The target is a VRR-NUC domain-containing protein from an unclassified Rathayibacter, and the sequence used here may be just one domain of it. The site in question is a mixed surface of helices and loops.

The target sequence was: MAAIQQVPNLTVAEYNLLRAKQTTEAGLQREVIARAELRRWMSYHTHDSRRSNPGYPDLHLVHPGAGLSLFLELKTHTGRVRPEQRTWIDALRATGHRAYLVRPLDLFEGTVDHLLDPRNAATWPGETA

The starting binder was an antibody Fv with these heavy-chain and light-chain sequences: VH: QVQLQQSGAELVKPGASVKLSCKASGYTITRYLMHWVKQRPGQGLEWIGEIDPSLGFINYNQIFEGKATLTVDKSSTTAYLQLSSLTSEDSAVYYCARLLYGYYAMDYWGQGTSVTVSS VL: DIVMTQSPSSLTVTAGEKVTMTCKSSQSLLSSSTGKNYLTWYQQIPGQPPKLLIYWASTRESGVPDRFTGSGSGTDFTLTISSVQAEDLAVYYCQNNAYIQFTFGVGTKLELK

In silico complex, binder last:
Amino acid sequence: MAAIQQVPNLTVAEYNLLRAKQTTEAGLQREVIARAELRRWMSYHTHDSRRSNPGYPDLHLVHPGAGLSLFLELKTHTGRVRPEQRTWIDALRATGHRAYLVRPLDLFEGTVDHLLDPRNAATWPGETA
Amino acid sequence: QVQLQQSGAELVKPGASVKLSCKASGYTITRYLMHWVKQRPGQGLEWIGEIDPSLGFINYNQIFEGKATLTVDKSSTTAYLQLSSLTSEDSAVYYCARLLYGYYAMDYWGQGTSVTVSS
Amino acid sequence: DIVMTQSPSSLTVTAGEKVTMTCKSSQSLLSSSTGKNYLTWYQQIPGQPPKLLIYWASTRESGVPDRFTGSGSGTDFTLTISSVQAEDLAVYYCQNNAYIQFTFGVGTKLELK
């Protein structure tokens, strides 16, 4: 169990930031996959990036019932986006695919669950379709 | 169907401990924080604390630190509230409630567990 | 800690009347990062657990009748029932969800004559 030192009068936003800083990429991946699979998404993830083309997204999610596909690149709170990762995300978007960068704050603030809900629009909150 | 099924009523002695359970089903348990709320007879609601069943983060109301212990067993999808060193002030109904990430509202509540502390 | 002050402590009204109750927070519940007011209203019918009515100060939960209206921002919030029904007899609680000490108000009890 991870422990955060409690500080009186923290806003929820400040507390979520503390949780985000303590969230590993492996933890984020596990939780995103679990939430996707409970909503009937099929998932594929890269087991060893050394055996894949550099920068290919960590997760590919497919929702057959809703006809949706989604590529997610996962980063820790401070993790750097490498140029090859940007290239892949841009290329996937340019070819009509939904591809997004996901950080732990997106988990704690509900953005991931919004995106994984097959009843929602196919765009990231605030993006134009 | 979303369900938060809480354990049955407890009659306990002063000084003892009790462990209350809240079994979650019908939803993605890791999407929600689990909260615990106390309500003394004829009184209002008092927040005890929260636990993140996904990543294990715990936050207590300061007045319940040392009194309450929150745990979760993800494999059985069951949350627990342990109360220690019981006194008559601990006699209350205890609710579990899920709080939705991003919206921060307790959108579903268990039926409550009554704890009576008497000698 | 955030203090939530509800008034009045109780109301007695006739069915069909408009009811207004207030909730005041000692600190602003408006989040600068999201632009939302994290103020929640619950209804508790005697013998039942609380039920979510309104979140983000003014958004009704699914299944809540549109006679229930939440309003306000910052520190001052109002719950209005436009035409009280017998089934609305309950205690209404507000809750701070902007700060991690998720404090409740003491409640407003609604009764019919």

Residues are numbered sequentially along each chain, not by an antibody scheme. All structures and outcomes were computed, and none was confirmed by experiment.

We began with heavy-chain Ile51Met + Phe57Leu + Asn59Leu, all in CDR-H2. The starting design had no reliable pose, so the old residues had no contacts we could assign. The variant scored level with the start and was not kept. Its position on the target was just as uncertain.

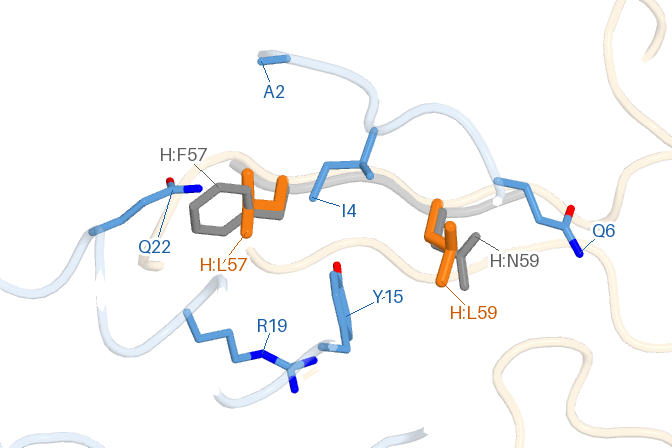
Heavy-chain Phe57Leu + Asn59Leu near target Ile4, Tyr15, Arg19 and Gln22, with the old binder laid onto the new pose, old side chains in gray, new ones in orange and target residues in blue. The close-ups each come from a single predicted structure, whose polar contacts are dashed; the text goes by what most predictions agree on, which may be fewer bonds.

Next came heavy-chain Arg31Lys + Gly56Val + Tyr101Trp, one mutation in each heavy-chain CDR, again with no known contacts to begin from. The calculation disfavored this variant. It had no dependable pose from which to read a reason.

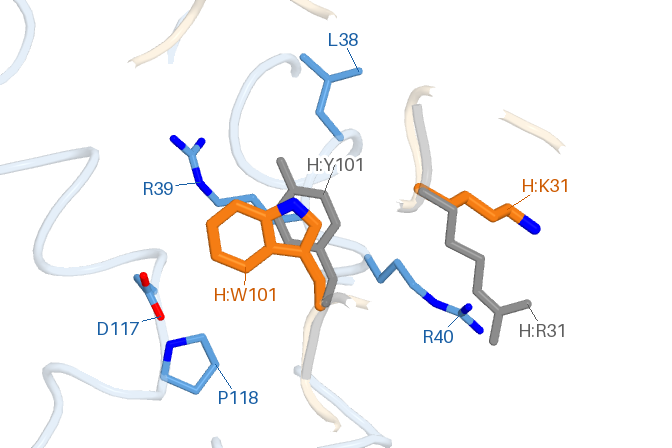
Heavy-chain Tyr101Trp + Arg31Lys near target Leu38, Arg39 and Arg40, with the old binder laid onto the new pose.

Heavy-chain Gly102Tyr + Tyr104Arg in CDR-H3 was then combined with light-chain Ser33Lys in CDR-L1, none of them with an assigned partner. The modelled interaction was essentially unchanged. The added bulk and positive charge had not settled the pose, and we stayed with the start.

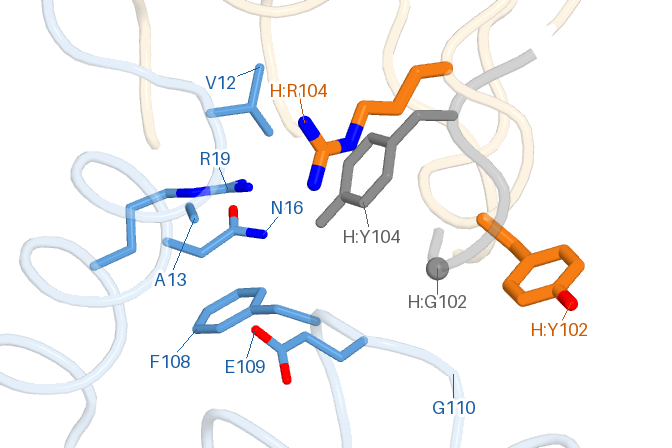
Heavy-chain Tyr104Arg + Gly102Tyr near target Val12, Asn16, Arg19, Phe108 and Glu109.

Heavy-chain Glu50Asp + Leu55Asn in CDR-H2, with light-chain Ser33His, likewise changed residues whose contacts were unknown. This variant scored below the start. Its docking remained uncertain, leaving the drop unexplained.

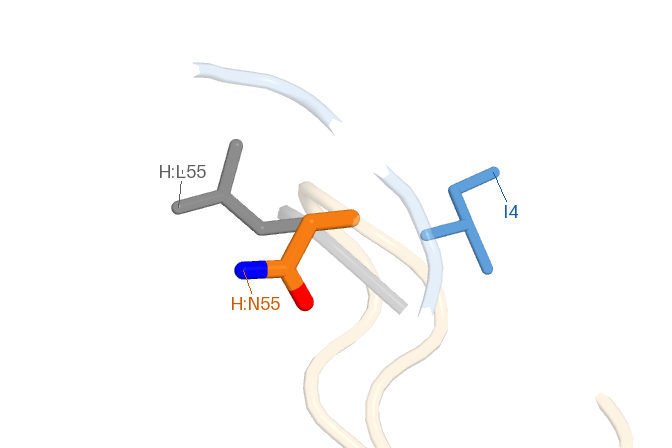
Heavy-chain Leu55Asn near target Ile4, with the old binder laid onto the new pose.

Another variant joined heavy-chain Thr28Gly + Glu50Asp, in CDR-H1 and CDR-H2, to light-chain Tyr99Asp in CDR-L3, still without established contacts. The modelled interaction got weaker, and no trustworthy pose emerged. Both variants carrying Glu50Asp had lost ground, but neither tested it alone.

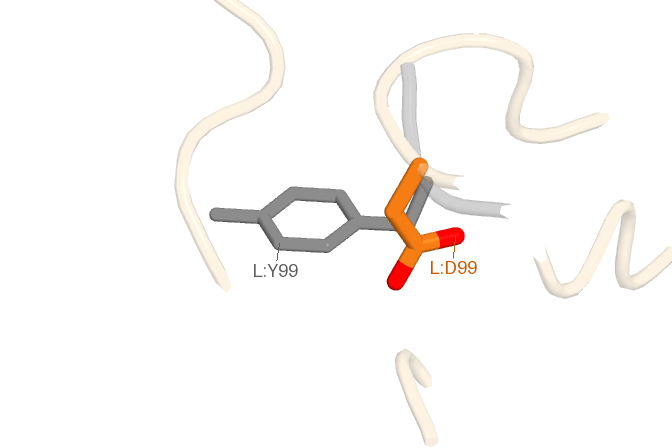
Light-chain Tyr99Asp, with the old binder laid onto the new pose and no target residue close enough to draw.

Heavy-chain Tyr32Asn was a single mutation in CDR-H1, where the tyrosine had no assignable partner. The calculation favored it, and it became the best design so far. There was now a pose we could interpret, although Asn32 itself made no consistent contact with the target. Perhaps removing the ring made room or let the loop sit differently, but the contacts could not tell us.

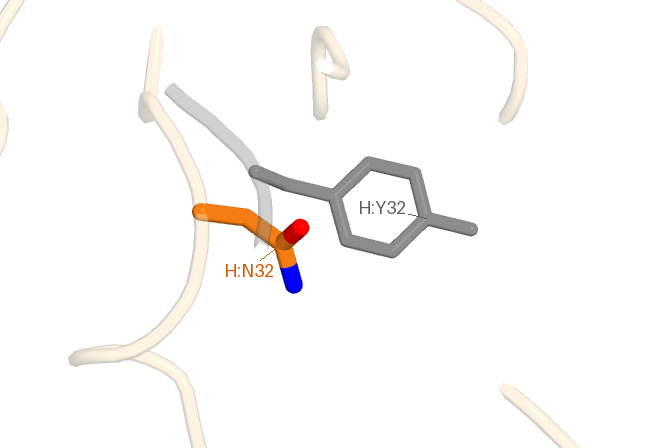
Heavy-chain Tyr32Asn, with the old binder laid onto the new pose and no target residue close enough to draw.

On that background came heavy-chain Arg31Tyr with light-chain Asn97Thr + Ala98Gln in CDR-L3. Arg31 had rested against target Ala34, Asn97 had grazed target Val12, and Ala98 had shared a backbone hydrogen bond with that valine. The modelled interaction got stronger, and all three mutations were carried forward.

Heavy-chain Tyr31 lay against target Ala34, Arg35 and Leu38, and its backbone hydrogen-bonded to Arg35. In the light chain, Thr97 still only grazed the target, Gln98 kept the backbone bond and added packing on target Thr11, and Ile100 gained packing on target Val12. A neutral ring may suit the neighborhood of Arg35 better than another positive charge, though the light-chain changes could equally have contributed.

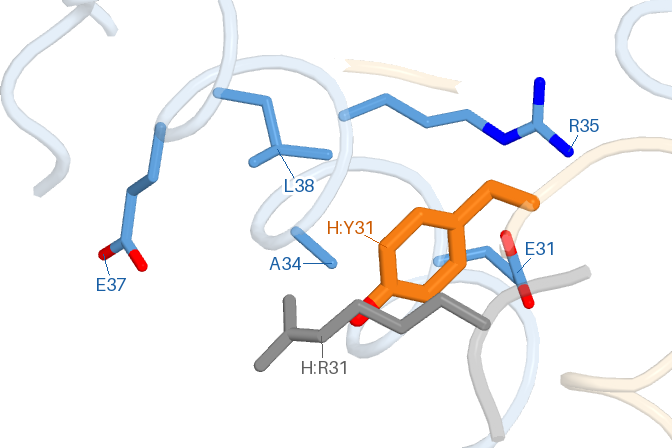
Heavy-chain Arg31Tyr near target Glu31, Ala34, Arg35 and Leu38.

We then tried heavy-chain Asp52Glu + Phe57Val with light-chain Tyr99Thr. Asp52 had brushed target Arg19 and Phe108, Phe57 had packed against target Ile4, Arg19, Gln22 and Phe108, and Tyr99 had covered target Asn9, Leu10 and Thr11. The variant scored far below the best design so far and no longer had a reliable pose. Replacing two well-packed rings with small branched side chains probably removed too much contact surface, although we could not apportion the loss.

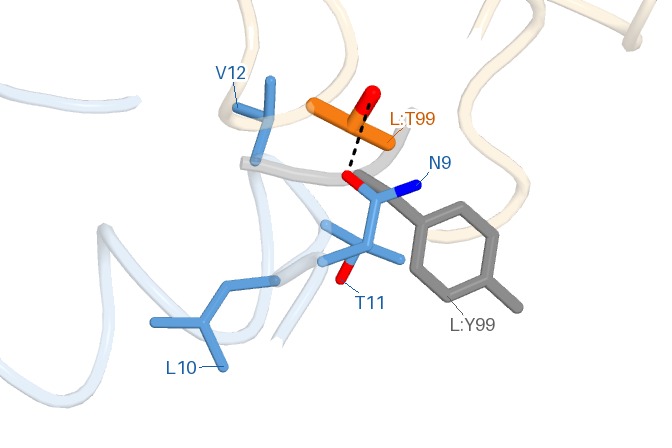
Light-chain Tyr99Thr near target Asn9, Leu10, Thr11 and Val12.

Heavy-chain Leu100Pro changed a CDR-H3 residue that had no persistent target contact. The modelled interaction got weaker. The proline made no steady contact either, while light-chain Tyr99 lost its packing on target Leu10. Proline restricts the backbone, so it may have shifted the surrounding loops indirectly.

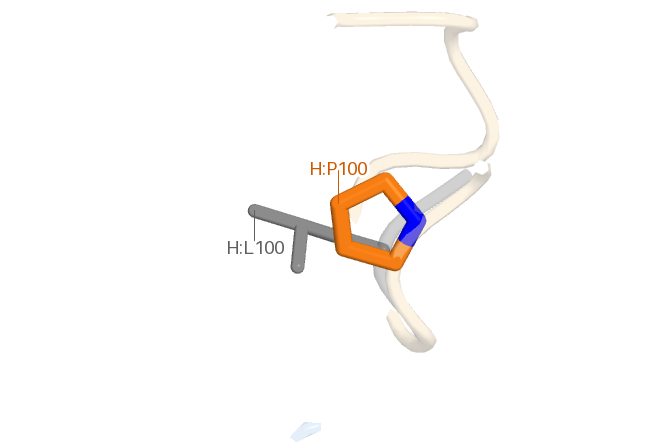
Heavy-chain Leu100Pro, with no target residue close enough to draw.

In heavy-chain Leu33Lys + Tyr101Asn + Tyr104Met, the old leucine in CDR-H1 had just reached target Arg19, and Tyr101 had packed on target Phe108. Tyr104 had rested on target Val12 and hydrogen-bonded to target Asn16 and the backbone of Phe108. The calculation strongly disfavored the combination.

Lys33 put a positive charge beside target Arg19, Asn101 had no steady contact, and Met104 kept only the packing on Val12. Other contacts rearranged, including a new salt bridge from heavy-chain Asp52 to Arg19. Charge repulsion and the loss of the tyrosines' contacts probably outweighed such gains.

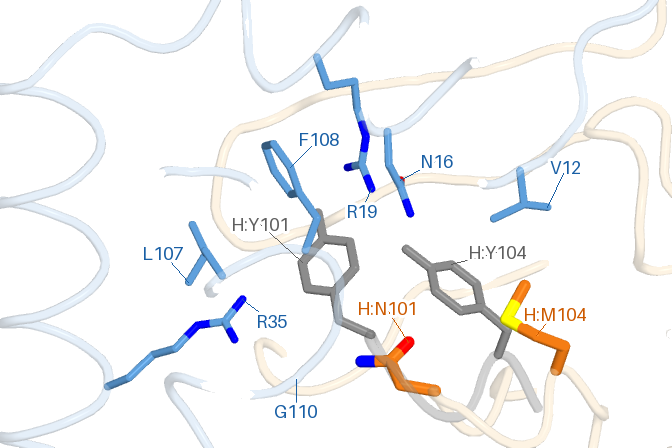
Heavy-chain Tyr101Asn + Tyr104Met near target Val12, Asn16, Arg19 and Phe108.

Heavy-chain Leu33Pro altered that same leucine, with its light touch on target Arg19, on its own. It scored below the best design so far. Pro33 had no steady contact, and new hydrogen bonds formed from heavy-chain Glu50, Ser54 and Tyr101 to target Tyr15, Arg30 and Arg19, respectively. However, light-chain Gln98 and Ile100 lost their packing on target Thr11 and Val12, which may have cost more than those bonds supplied.

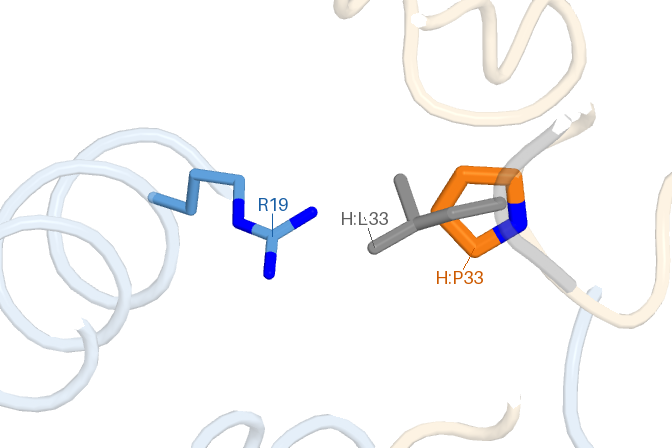
Heavy-chain Leu33Pro near target Arg19.

Heavy-chain Pro53Ala + Leu99Phe + Leu100Pro changed one residue in CDR-H2 and two in CDR-H3, none in steady contact with the target. The modelled interaction got stronger, making this the best design so far.

The new side chains also lacked steady contacts. Instead, heavy-chain Tyr101 gained packing on target Arg35, and heavy-chain Tyr104 exchanged its hydrogen bonds to target Asn16 and Phe108 for one to Glu109. Light-chain Tyr99 again let go of target Leu10. Since Leu100Pro alone had been disfavored, the gain depended on one or both of its companions, plausibly through a change in loop shape.

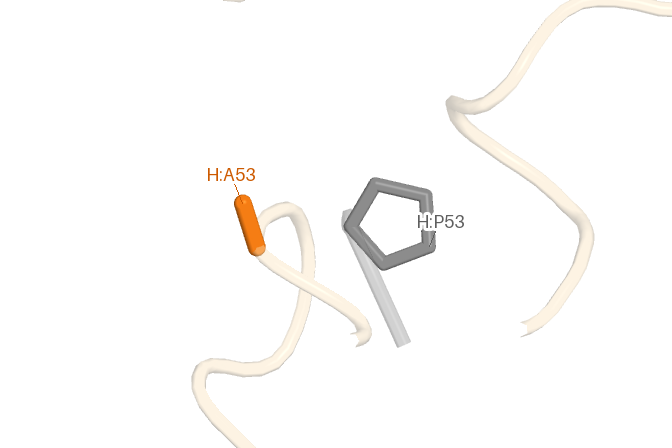
Heavy-chain Pro53Ala, with no target residue close enough to draw.

From there we tested heavy-chain Leu55Arg + Tyr101Lys with light-chain Ile100Val. Leu55 had packed on target Gly27, Glu31 and Phe108, and Tyr101 on target Arg35, Leu107 and Phe108. Ile100 had lain against target Leu10, Val12 and Tyr15, with a backbone hydrogen bond to Leu10. The modelled interaction got much weaker, and the pose became unreliable. Likely causes were charged side chains at the hydrophobic patch around Phe108, a lysine near Arg35, and reduced light-chain packing, though none was isolated.

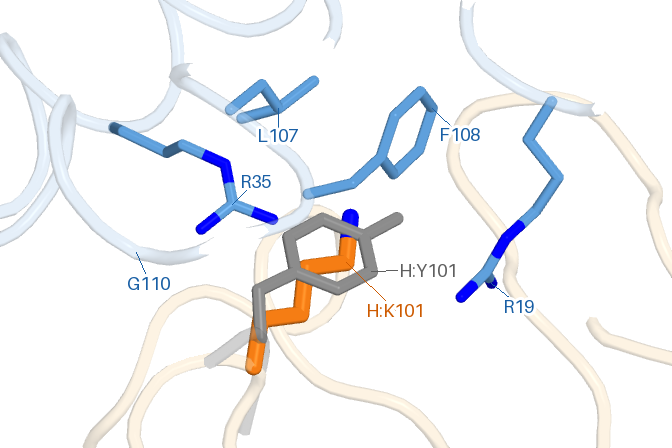
Heavy-chain Tyr101Lys near target Arg19, Arg35, Leu107 and Phe108, with the variant laid onto the earlier design's pose.

Heavy-chain Tyr27Arg + Ile58Val + Tyr101Asn replaced the same well-packed Tyr101 and two peripheral residues. Tyr27 had skimmed target Arg39, and Ile58 target Ala3, Ile4 and Tyr15. This variant was disfavored by the calculation.

Arg27 packed on target Leu38, Val58 remained marginal, and heavy-chain Asp52 formed a salt bridge with target Arg19. But Asn101 retained only target Phe108, and heavy-chain Gly102 lost its backbone hydrogen bond to that residue. The asparagine was probably too small to span the surface the tyrosine had covered.

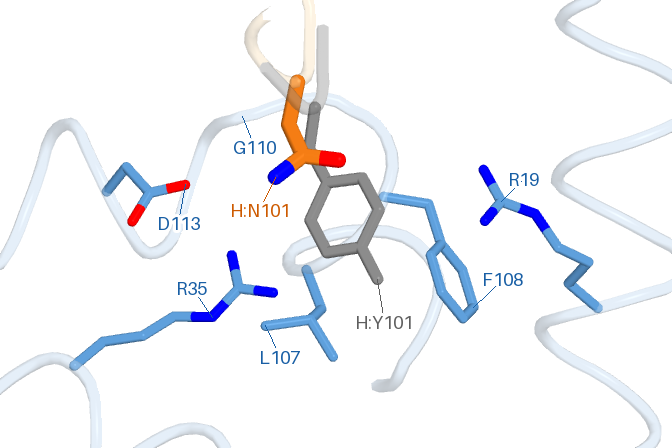
Heavy-chain Tyr101Asn near target Arg19, Arg35, Leu107 and Phe108.

Next was heavy-chain Tyr31Ile + Leu33Pro with light-chain Gln98Asn. Tyr31 had packed on target Arg35 and bonded to it through its backbone, Leu33 had grazed target Arg19, and Gln98 had packed on target Thr11 while backbone-bonded to Val12. The variant scored about even with the best design so far and was not adopted.

Ile31 preserved both interactions with Arg35, Pro33 had no steady contact, and Asn98 kept only the backbone bond. Heavy-chain Tyr101 traded packing on target Arg35 for a hydrogen bond to Arg19, while heavy-chain Tyr104 returned to its earlier partners. These exchanges may have balanced out, so the cost of Pro33 seemed to depend on context.

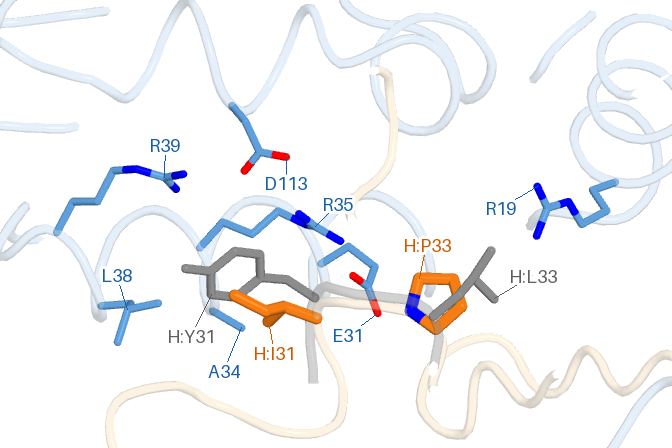
Heavy-chain Tyr31Ile + Leu33Pro near target Arg19, Ala34, Arg35 and Leu38.

Heavy-chain Tyr31Val + Ser54Thr + Tyr101Trp changed both tyrosines that packed on target Arg35, along with a serine hydrogen-bonded to target Glu31. The modelled interaction got weaker.

Thr54 kept the hydrogen bond and added packing, and heavy-chain Glu50 gained a salt bridge to target Arg19. Yet Val31 hardly reached Arg35, Trp101 packed on target Arg19, Leu107 and Phe108 without Arg35, and heavy-chain Tyr104 lost its bond to target Glu109. Loosening the hold on Arg35 from both sides was a plausible cause.

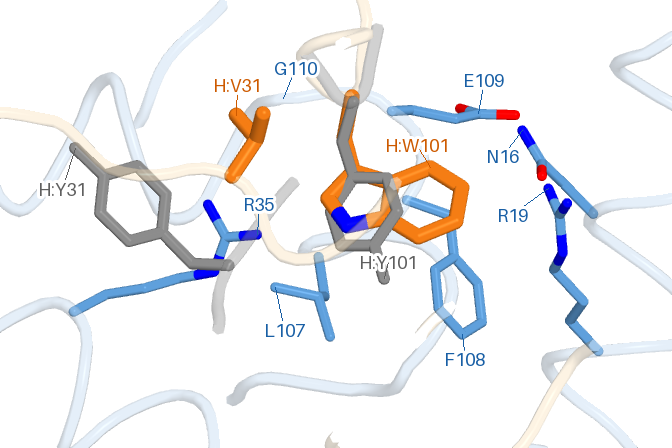
Heavy-chain Tyr101Trp + Tyr31Val near target Arg19, Arg35, Leu107 and Phe108.

Heavy-chain Tyr27Gly removed the CDR-H1 ring that had skimmed target Arg39. The calculation showed no real preference, and the tyrosine stayed. Gly27 had no steady contact, heavy-chain Leu33 now packed on target Arg19, and heavy-chain Asp52 no longer sat near the like charge of target Glu31. The ring apparently contributed little, or these shifts made up for it.

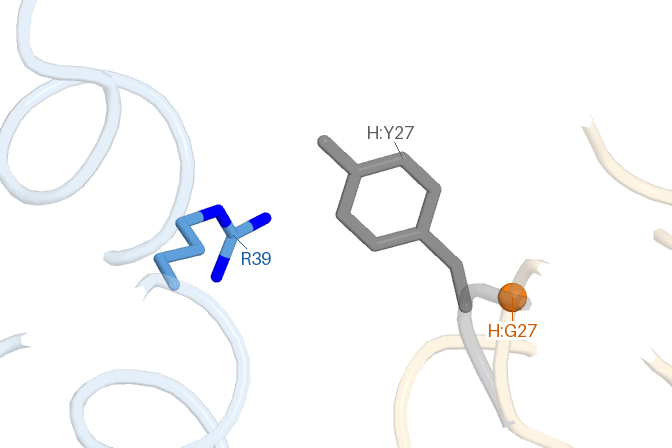
Heavy-chain Tyr27Gly near target Arg39.

The best design overall therefore carried heavy-chain Arg31Tyr + Tyr32Asn + Pro53Ala + Leu99Phe + Leu100Pro and light-chain Asn97Thr + Ala98Gln. It scored far above the start, with moderate confidence in its predicted interface.

Its sequences were: VH: QVQLQQSGAELVKPGASVKLSCKASGYTITYNLMHWVKQRPGQGLEWIGEIDASLGFINYNQIFEGKATLTVDKSSTTAYLQLSSLTSEDSAVYYCARFPYGYYAMDYWGQGTSVTVSS VL: DIVMTQSPSSLTVTAGEKVTMTCKSSQSLLSSSTGKNYLTWYQQIPGQPPKLLIYWASTRESGVPDRFTGSGSGTDFTLTISSVQAEDLAVYYCQNTQYIQFTFGVGTKLELK

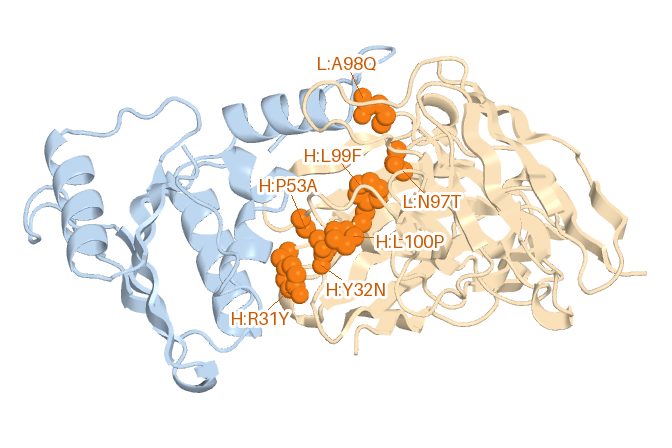
The whole final complex, with the target in pale blue, the binder in pale orange and side chains that differ from the start as orange spheres.

So what did this target want? The predictions favored aromatic and aliphatic cover around its Phe108, supplied by heavy-chain Leu55, Phe57 and Tyr101, with a backbone hydrogen bond from Gly102. Every variant replacing Tyr101 scored lower, though always alongside other mutations. Target Arg35 suited a sizeable neutral residue at heavy-chain position 31, either tyrosine or, in one combination, isoleucine. Heavy-chain Ser54 offered a hydroxyl to target Glu31, and Tyr104 combined packing on target Val12 with a hydrogen bond to Glu109.

At the target's Asn9 to Tyr15 stretch, the favored design used light-chain Gln98 and Ile100 for backbone hydrogen bonds and packing, with the ring of Tyr99 between them and Phe102 against target Val12. Away from direct contact, the calculation preferred asparagine to tyrosine at heavy-chain position 32, and favored heavy-chain Pro100 only in the company of Ala53 and Phe99.

The predictions argued against combinations that shrank the well-packed rings or put positive charge at heavy-chain positions 33, 55 or 101. New salt bridges to target Arg19 did not rescue variants that gave up packing elsewhere.